# Nanobody design against the FMN reductase NtaB

The starting design was a 112-residue nanobody (VHH), modelled with its CDRs and part of its framework against a helix and nearby loops of NtaB, an FMN reductase (NADH) from Alphaproteobacteria. All structures and binding outcomes here were computed, not measured.

Target sequence: MSEQAQIFDPAEADPRSFRDALGKFATGVTVITCMTPTGPIGITANSFASLSLTPPLVLWSPAKRSSRYPFYVAADYFAIHVLGAGQAALSSGFARSGDAFGAIDWRESAHRTPLIEGCLSRFECRNIAQHDGGDHTVVIGQVIEVETRDGAPLIFSAGQFGTFDG

Starting design: EVQLVESGGGLVQAGGSLRLSCVASGITISDHALAWYRQPPGNERDWVATIKNDNKLYADSVKGRFTVSRDNAKNTLYLQMNSLEPEDTATYYCWDFRSMIWGQGTLVTVSS

Co-folded model of the target and the binder:
Amino acid sequence: MSEQAQIFDPAEADPRSFRDALGKFATGVTVITCMTPTGPIGITANSFASLSLTPPLVLWSPAKRSSRYPFYVAADYFAIHVLGAGQAALSSGFARSGDAFGAIDWRESAHRTPLIEGCLSRFECRNIAQHDGGDHTVVIGQVIEVETRDGAPLIFSAGQFGTFDG
Amino acid sequence: EVQLVESGGGLVQAGGSLRLSCVASGITISDHALAWYRQPPGNERDWVATIKNDNKLYADSVKGRFTVSRDNAKNTLYLQMNSLEPEDTATYYCWDFRSMIWGQGTLVTVSS
Repeated sequence: MSEQAQIFDPAEADPRSFRDALGKFATGVTVITCMTPTGPIGITANSFASLSLTPPLVLWSPAKRSSRYPFYVAADYFAIHVLGAGQAALSSGFARSGDAFGAIDWRESAHRTPLIEGCLSRFECRNIAQHDGGDHTVVIGQVIEVETRDGAPLIFSAGQFGTFDG
Repeated sequence: EVQLVESGGGLVQAGGSLRLSCVASGITISDHALAWYRQPPGNERDWVATIKNDNKLYADSVKGRFTVSRDNAKNTLYLQMNSLEPEDTATYYCWDFRSMIWGQGTLVTVSS
């Protein structure tokens, strides 16, 4: 009957408590790609958000502790791939390794951005701004090309994958 | 016509210091992201450091010992390498993220 809400100051509590509270907000799942001097990389992320329609802007936030962080901050172009419900393996691959391109269908754009084929939506972006966000950097992209198709999204909530049944 | 030319490599004793330079021509690098990479003998190129605007980023293996910087008036990227270890022996390359070109490399040998 009486389940109490948890109330805490995130600066004083175990950092996991704040992360768990944030996880109540269900998201889609993305893989974000860019080109590096040694080849293409990708990273699984759920920090994607829209920002502006005019001009067409989006954002996401790489963690400064990630080994892939320096490349995303430095790259002039990147692509954000919204994953479909059947693409959990792609999500897991790029969560573990930036070099999970070997078993997937991908190509380079005119700007040499790695583009993964078959995703629900794909946004090729010019990297136009980077703002300090504490232990993350907010990267703002201006969308220069969109590919999109019908399908159900891959959903992430409370540390688990799911689907949307509408 | 765009070129990056590294210099400053050489033989140095462990614990010593070197300063590498990378001079750019055919481009102005002031707003570019630039990086240093190194390739140890018989191994792949490894990222060392990146500079973009005021942000400086370092690989864990060099953090605290190496400093990346640039002089926009001289169109030059630098890598100050202190407390050198034999594991730092490599050919060092600069990379420009905008033009996506490499320099020719400069060899650093750290003897024990």

Numbering is sequential along each chain and follows no antibody scheme. The binder's Tyr37, Trp95, Phe97 and Trp102 gathered around the target's loop residue Pro37. Its Ala33, Trp47, Lys52, Leu57 and Phe97 lay along the target helix spanning Tyr69 to Ala74. In CDR3, Arg98 formed a salt bridge with the target's Asp76, and Met100 rested against the target's Arg112.

Each trial mutated the template, meaning the best design up to that point, and was compared with it. Mutations were discarded unless noted as kept.

Trial 1. After T50V/F97I, the binder was predicted to bind more loosely. Thr50 in CDR2 had only grazed the target's Ala74, whereas Phe97 in CDR3 had contacted Pro37, Phe71 and Ala74. The variant could not be placed reliably. Isoleucine may have been too small to bridge loop and helix, but the two mutations were not separated.

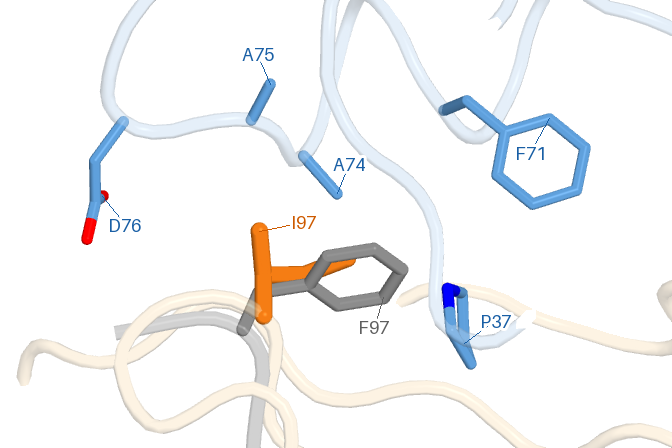
F97I near the target's Pro37, Phe71 and Ala74, with the old side chain gray, the new one orange and target residues blue. Throughout, dashed lines are the polar contacts of just the one model drawn; the text follows the consensus of the predictions, so the two can differ.

Trial 2. With L57F, the binder was predicted to hold the target less firmly. Leu57 in CDR2 had lain against the target's Tyr69 and Pro70, and the variant had no dependable bound position. Phenylalanine is also hydrophobic, so its rigid, bulkier ring was the likely difficulty.

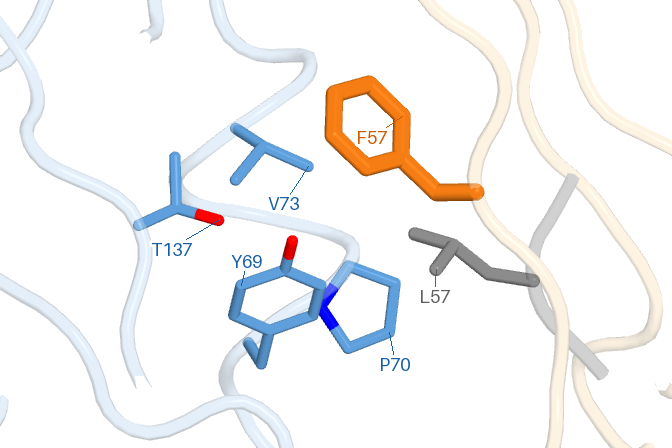
L57F beside the target's Tyr69, Pro70 and Val73.

Trial 3. T50S/L57I was predicted to be unfavorable for binding. Both mutations fell in CDR2 residues facing the target helix, and the resulting complex was too uncertain to read contacts from. Isoleucine branches closer to the backbone than leucine and may have fitted Tyr69 and Pro70 poorly, though T50S could also have contributed.

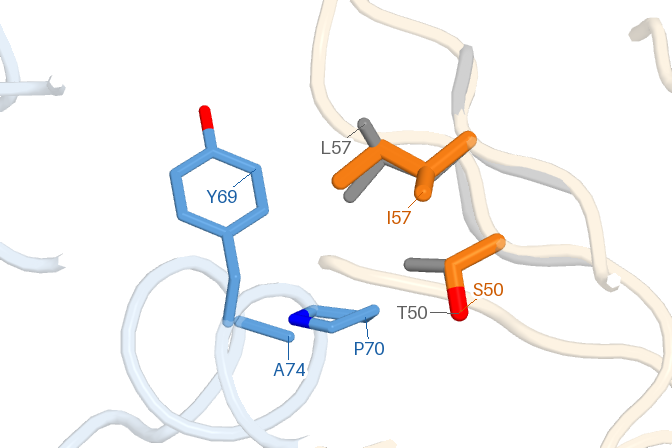
L57I and T50S overlaid on the template's pose, near the target's Tyr69, Pro70 and Ala74.

Trial 4. The M100D variant's modelled grip on the target was looser than before. Met100 had leaned on the target's Arg112. Aspartate might in principle pair with arginine, but no credible complex emerged, suggesting that a long nonpolar side chain served better here than a short charged one.

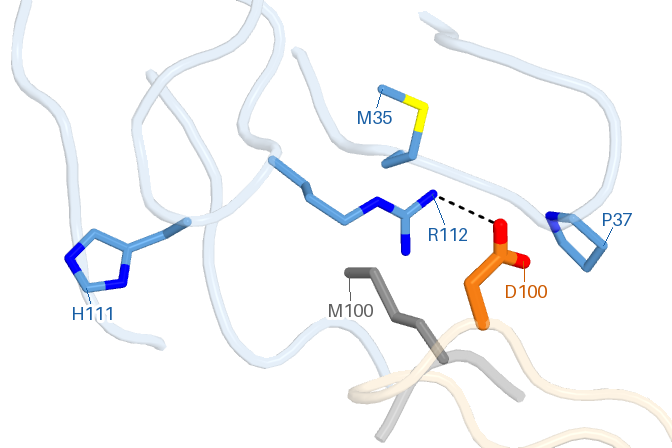
M100D with the target's Met35, Pro37 and Arg112.

Trial 5. Set against the template, the W95V variant was far superior in predicted binding. Val95, at the base of CDR3, still touched the target's Pro37, as tryptophan had. The binder's Tyr37 now reached Thr38 and its Met100 reached Thr36 and Pro37, while Lys52 lost contact with Gln130. Removing the large ring probably let the target loop settle more closely into the binder. W95V was kept.

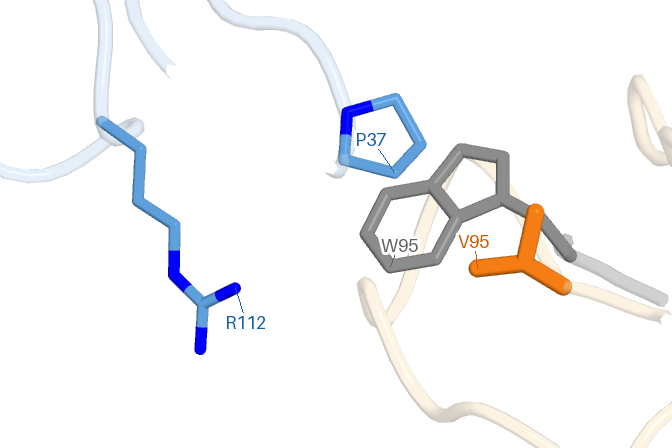
W95V with the target's Pro37 and Arg112.

Trial 6. The S99W substitution reduced predicted affinity for the target. Ser99 in CDR3 had only brushed the target's Arg112, and Trp99 hydrogen-bonded to it through the binder's backbone. That bond made no direct use of the added ring, and the contacts did not explain the decline.

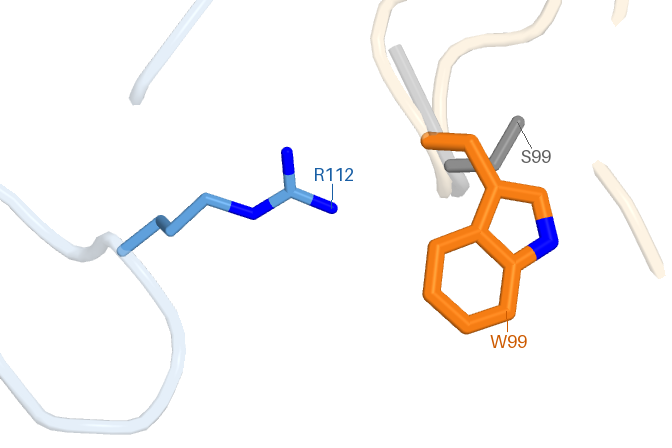
S99W next to the target's Arg112.

Trial 7. After S99V, the binder was expected to bind more loosely. Val99 made no persistent contact with the target, and the binder's Tyr37 lost its contact with the target's Pro37. Together with trial 6, this suggested that a small polar residue suited the CDR3 loop here better than a larger hydrophobic one.

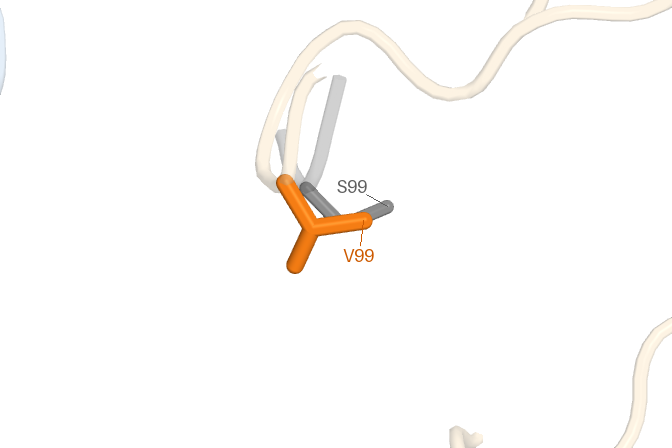
S99V, with no target residue close enough to be drawn.

Trial 8. With V95E/R98Y, the modelled binder held the target far less firmly. No reliable bound arrangement was found. V95E put a charge where valine had met the target's nonpolar Pro37, and R98Y removed the positive charge that had paired with Asp76. Either could have been responsible.

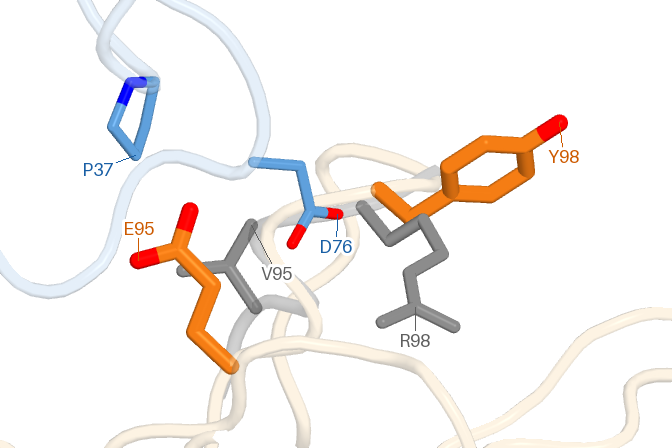
R98Y and V95E with the target's Asp76 and Pro37.

Trial 9. M100Q was computed to be unfavorable for binding. In the template, Met100 lay across the target's Met35, Thr36, Pro37 and Arg112. Gln100 stayed against Pro37 and Arg112 and hydrogen-bonded to Arg112 and the Thr36 backbone, but no longer touched Met35. The binder's Lys52 also gained a hydrogen bond to the Ala74 backbone. These polar contacts apparently did not repay the lost nonpolar coverage.

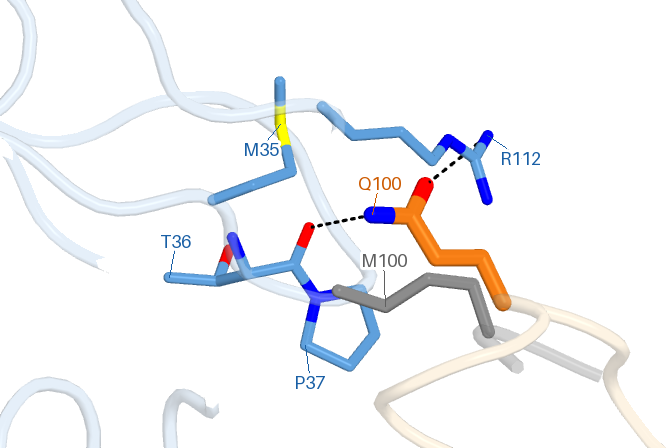
M100Q among the target's Met35, Thr36, Pro37 and Arg112.

Trial 10. The L57M variant's predicted grip on the target was tighter than before. Met57 retained leucine's contacts with the target's Tyr69 and Pro70 and extended to Val73, a turn further along the helix. An unbranched, flexible chain could plausibly follow this surface better than phenylalanine or isoleucine. L57M was kept.

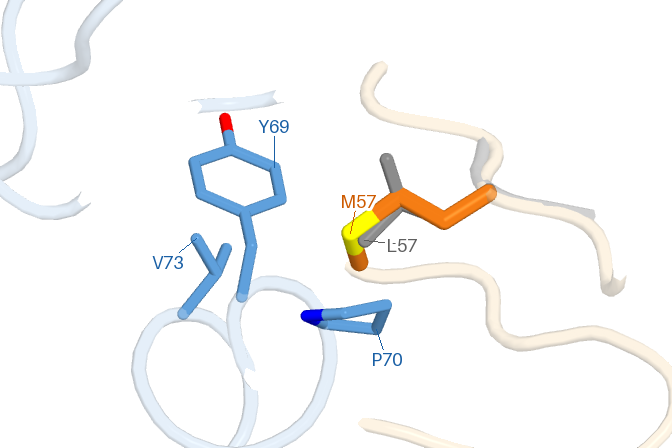
L57M along the target's Tyr69, Pro70 and Val73.

Trial 11. Compared with the template, the K52H variant was inferior in computed binding. Like Lys52, His52 in CDR2 hydrogen-bonded to the backbone of the target's Val73 and touched Ala74, so the contacts did not account for the result. Lysine's reach and positive charge may have mattered, since histidine is shorter and mostly neutral.

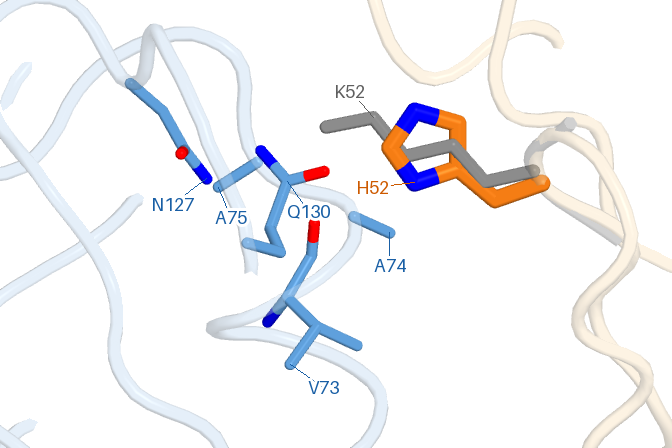
K52H near the target's Val73, Ala74 and Gln130.

Trial 12. The K52W/F97I substitutions sharply reduced predicted affinity. The variant could not be positioned with confidence. It replaced both the lysine bonded to the target's Val73 backbone and the ring lying between Pro37 and the helix. F97I had now appeared in two variants predicted to be weaker, but never alone, so its share remained unknown.

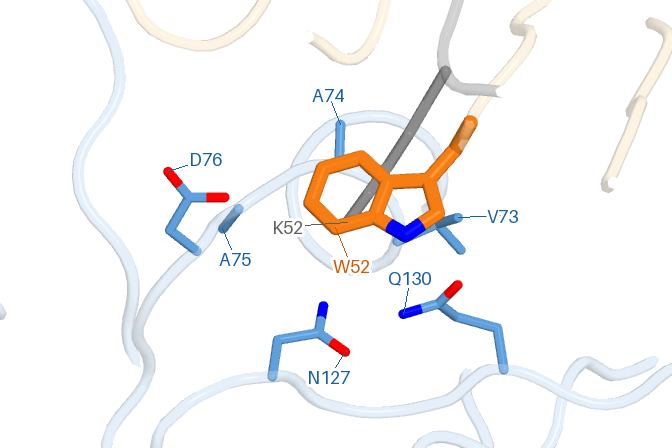
K52W near the target's Val73, Ala74 and Asp76.

Trial 13. After K52E, the binder was predicted to bind much more loosely. The model gave no trustworthy placement. Glutamate cannot donate a hydrogen bond to the target's Val73 carbonyl as lysine can, and the exposed carbonyls at a helix's C-terminal end generally favor positive charge. The reversal probably worked against both interactions.

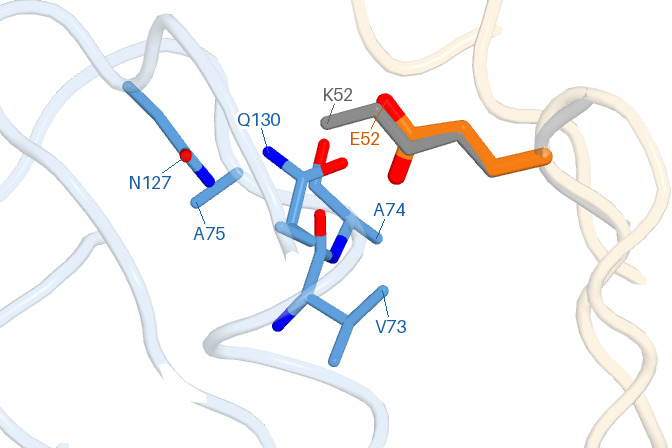
K52E overlaid on the template's pose, near the target's Val73, Ala74 and Gln130.

Trial 14. With F97W/M100F, the binder was predicted to hold the target more firmly. Trp97 kept phenylalanine's contacts with the target's Pro37, Phe71 and Ala74 and added Thr36 and Ala75. Phe100 covered Met35, Thr36, Pro37 and Arg112, as methionine had. Broader aromatic surfaces probably filled the space around the target loop better, although neither mutation was tested alone. Both were kept.

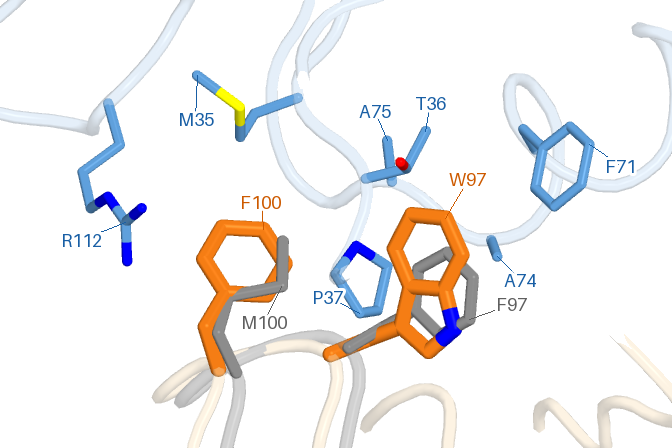
F97W and M100F among the target's Met35, Thr36, Pro37, Phe71, Ala74, Ala75 and Arg112.

Trial 15. F100S was strongly unfavorable for predicted binding. Ser100 hydrogen-bonded to the target's Arg112 but gave up the ring's contacts with Met35, Thr36 and Pro37. The binder's Trp97 lost Ala75, while Trp97 and Lys52 gained hydrogen bonds to the backbones of Met35 and Ala74, respectively. As with glutamine, extra hydrogen bonds seemed a poor exchange for nonpolar surface.

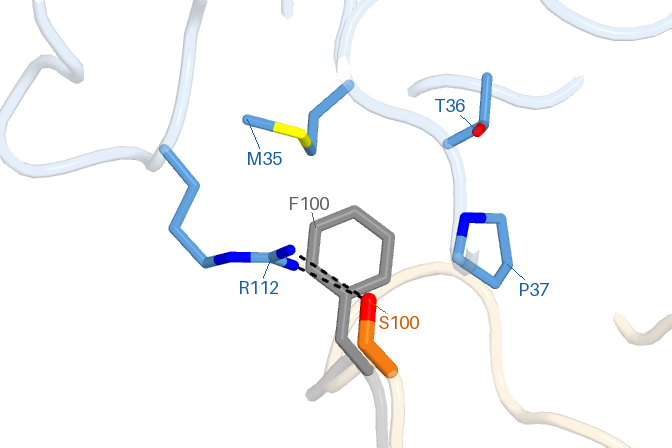
F100S with the target's Met35, Thr36, Pro37 and Arg112.

Trial 16. The R98A/F100W variant's computed grip was far looser than before. Ala98 scarcely reached the target's Asp76, and the salt bridge was gone. Trp100 still covered Met35, Thr36 and Pro37 but lost Arg112, while the binder's Lys52 gained a hydrogen bond to the Ala74 backbone. The missing charge pair was a plausible cause, but so was an oversized ring at position 100.

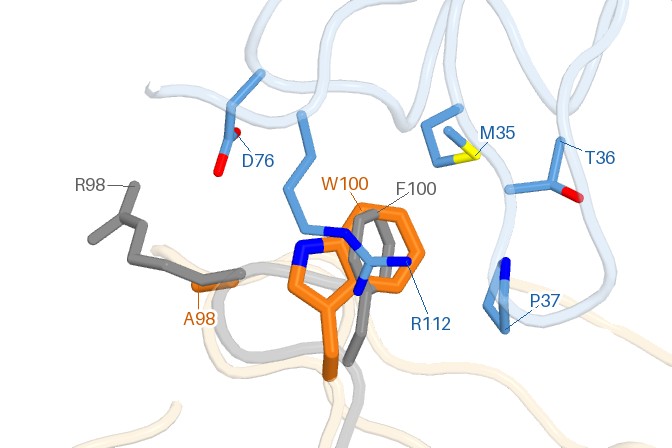
F100W and R98A with the target's Met35, Thr36, Pro37, Asp76 and Arg112.

Trial 17. Against the template, the A33S/K52F variant was inferior in predicted binding. Ser33 in CDR1 kept alanine's contact with the target's Ala74 and added a hydrogen bond to its backbone. Phe52 touched Val73, Ala74 and Gln130 but lacked lysine's bond to the Val73 backbone. The binder's Trp97 also lost Thr36 and Ala75. The result fitted a preference for lysine at position 52, although A33S was not isolated.

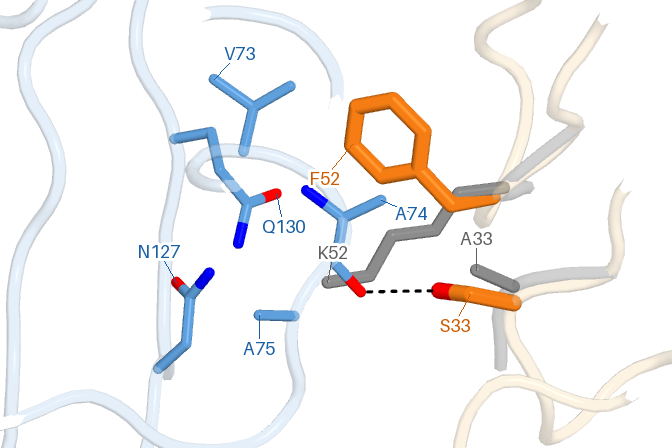
K52F and A33S near the target's Val73, Ala74 and Gln130.

Trial 18. The W97V substitution greatly reduced predicted affinity. Trp97 had spanned the target's Thr36, Pro37, Phe71, Ala74 and Ala75, and with valine no convincing complex was obtained. The small side chain probably left a gap between loop and helix, consistent with both F97I variants.

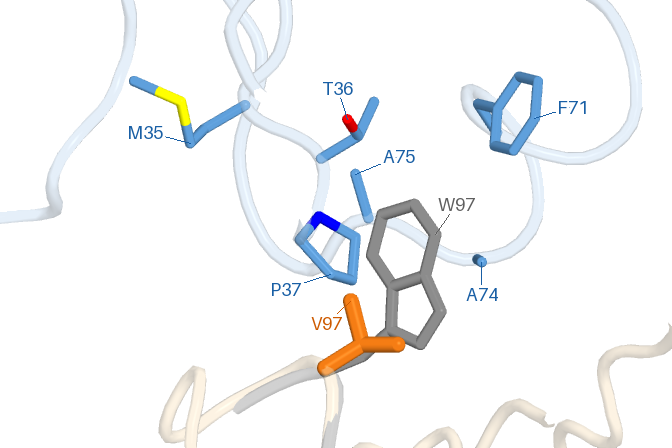
W97V overlaid on the template's pose, near the target's Thr36, Pro37, Phe71, Ala74 and Ala75.

The best design was the template established in trial 14, carrying L57M/W95V/F97W/M100F. Its interface was confidently modelled, and its predicted binding was far better than the starting design's.

Final design: EVQLVESGGGLVQAGGSLRLSCVASGITISDHALAWYRQPPGNERDWVATIKNDNKMYADSVKGRFTVSRDNAKNTLYLQMNSLEPEDTATYYCVDWRSFIWGQGTLVTVSS

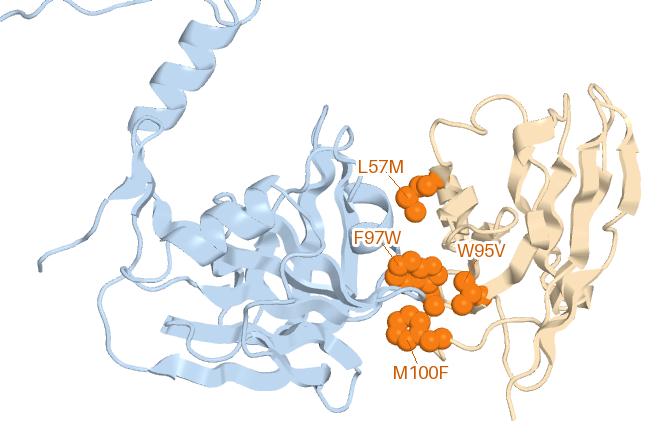
The final complex, with the target pale blue, the binder pale orange and the side chains that differ from the start as orange spheres.

The predictions favored a close nonpolar fit around the target's Pro37 loop. This came from a compact valine at binder position 95, a large aromatic at 97 bridging to the helix, and phenylalanine at 100 covering Met35 through Pro37 and Arg112. The binder's framework residues Tyr37 and Trp102, never varied, completed the enclosure. Along the target helix, the predictions favored a flexible methionine at 57 and a lysine at 52 bonded to the Val73 backbone. Arg98 paired with the target's Asp76, though it was only ever replaced alongside another mutation.

The predictions disfavored tryptophan at binder position 95, small aliphatic residues at 97, polar or acidic residues at 100, hydrophobic replacements for Ser99, phenylalanine at 57 and, especially, negative charge at 52. Added hydrogen bonds did not compensate in variants that gave up nonpolar coverage of the target loop.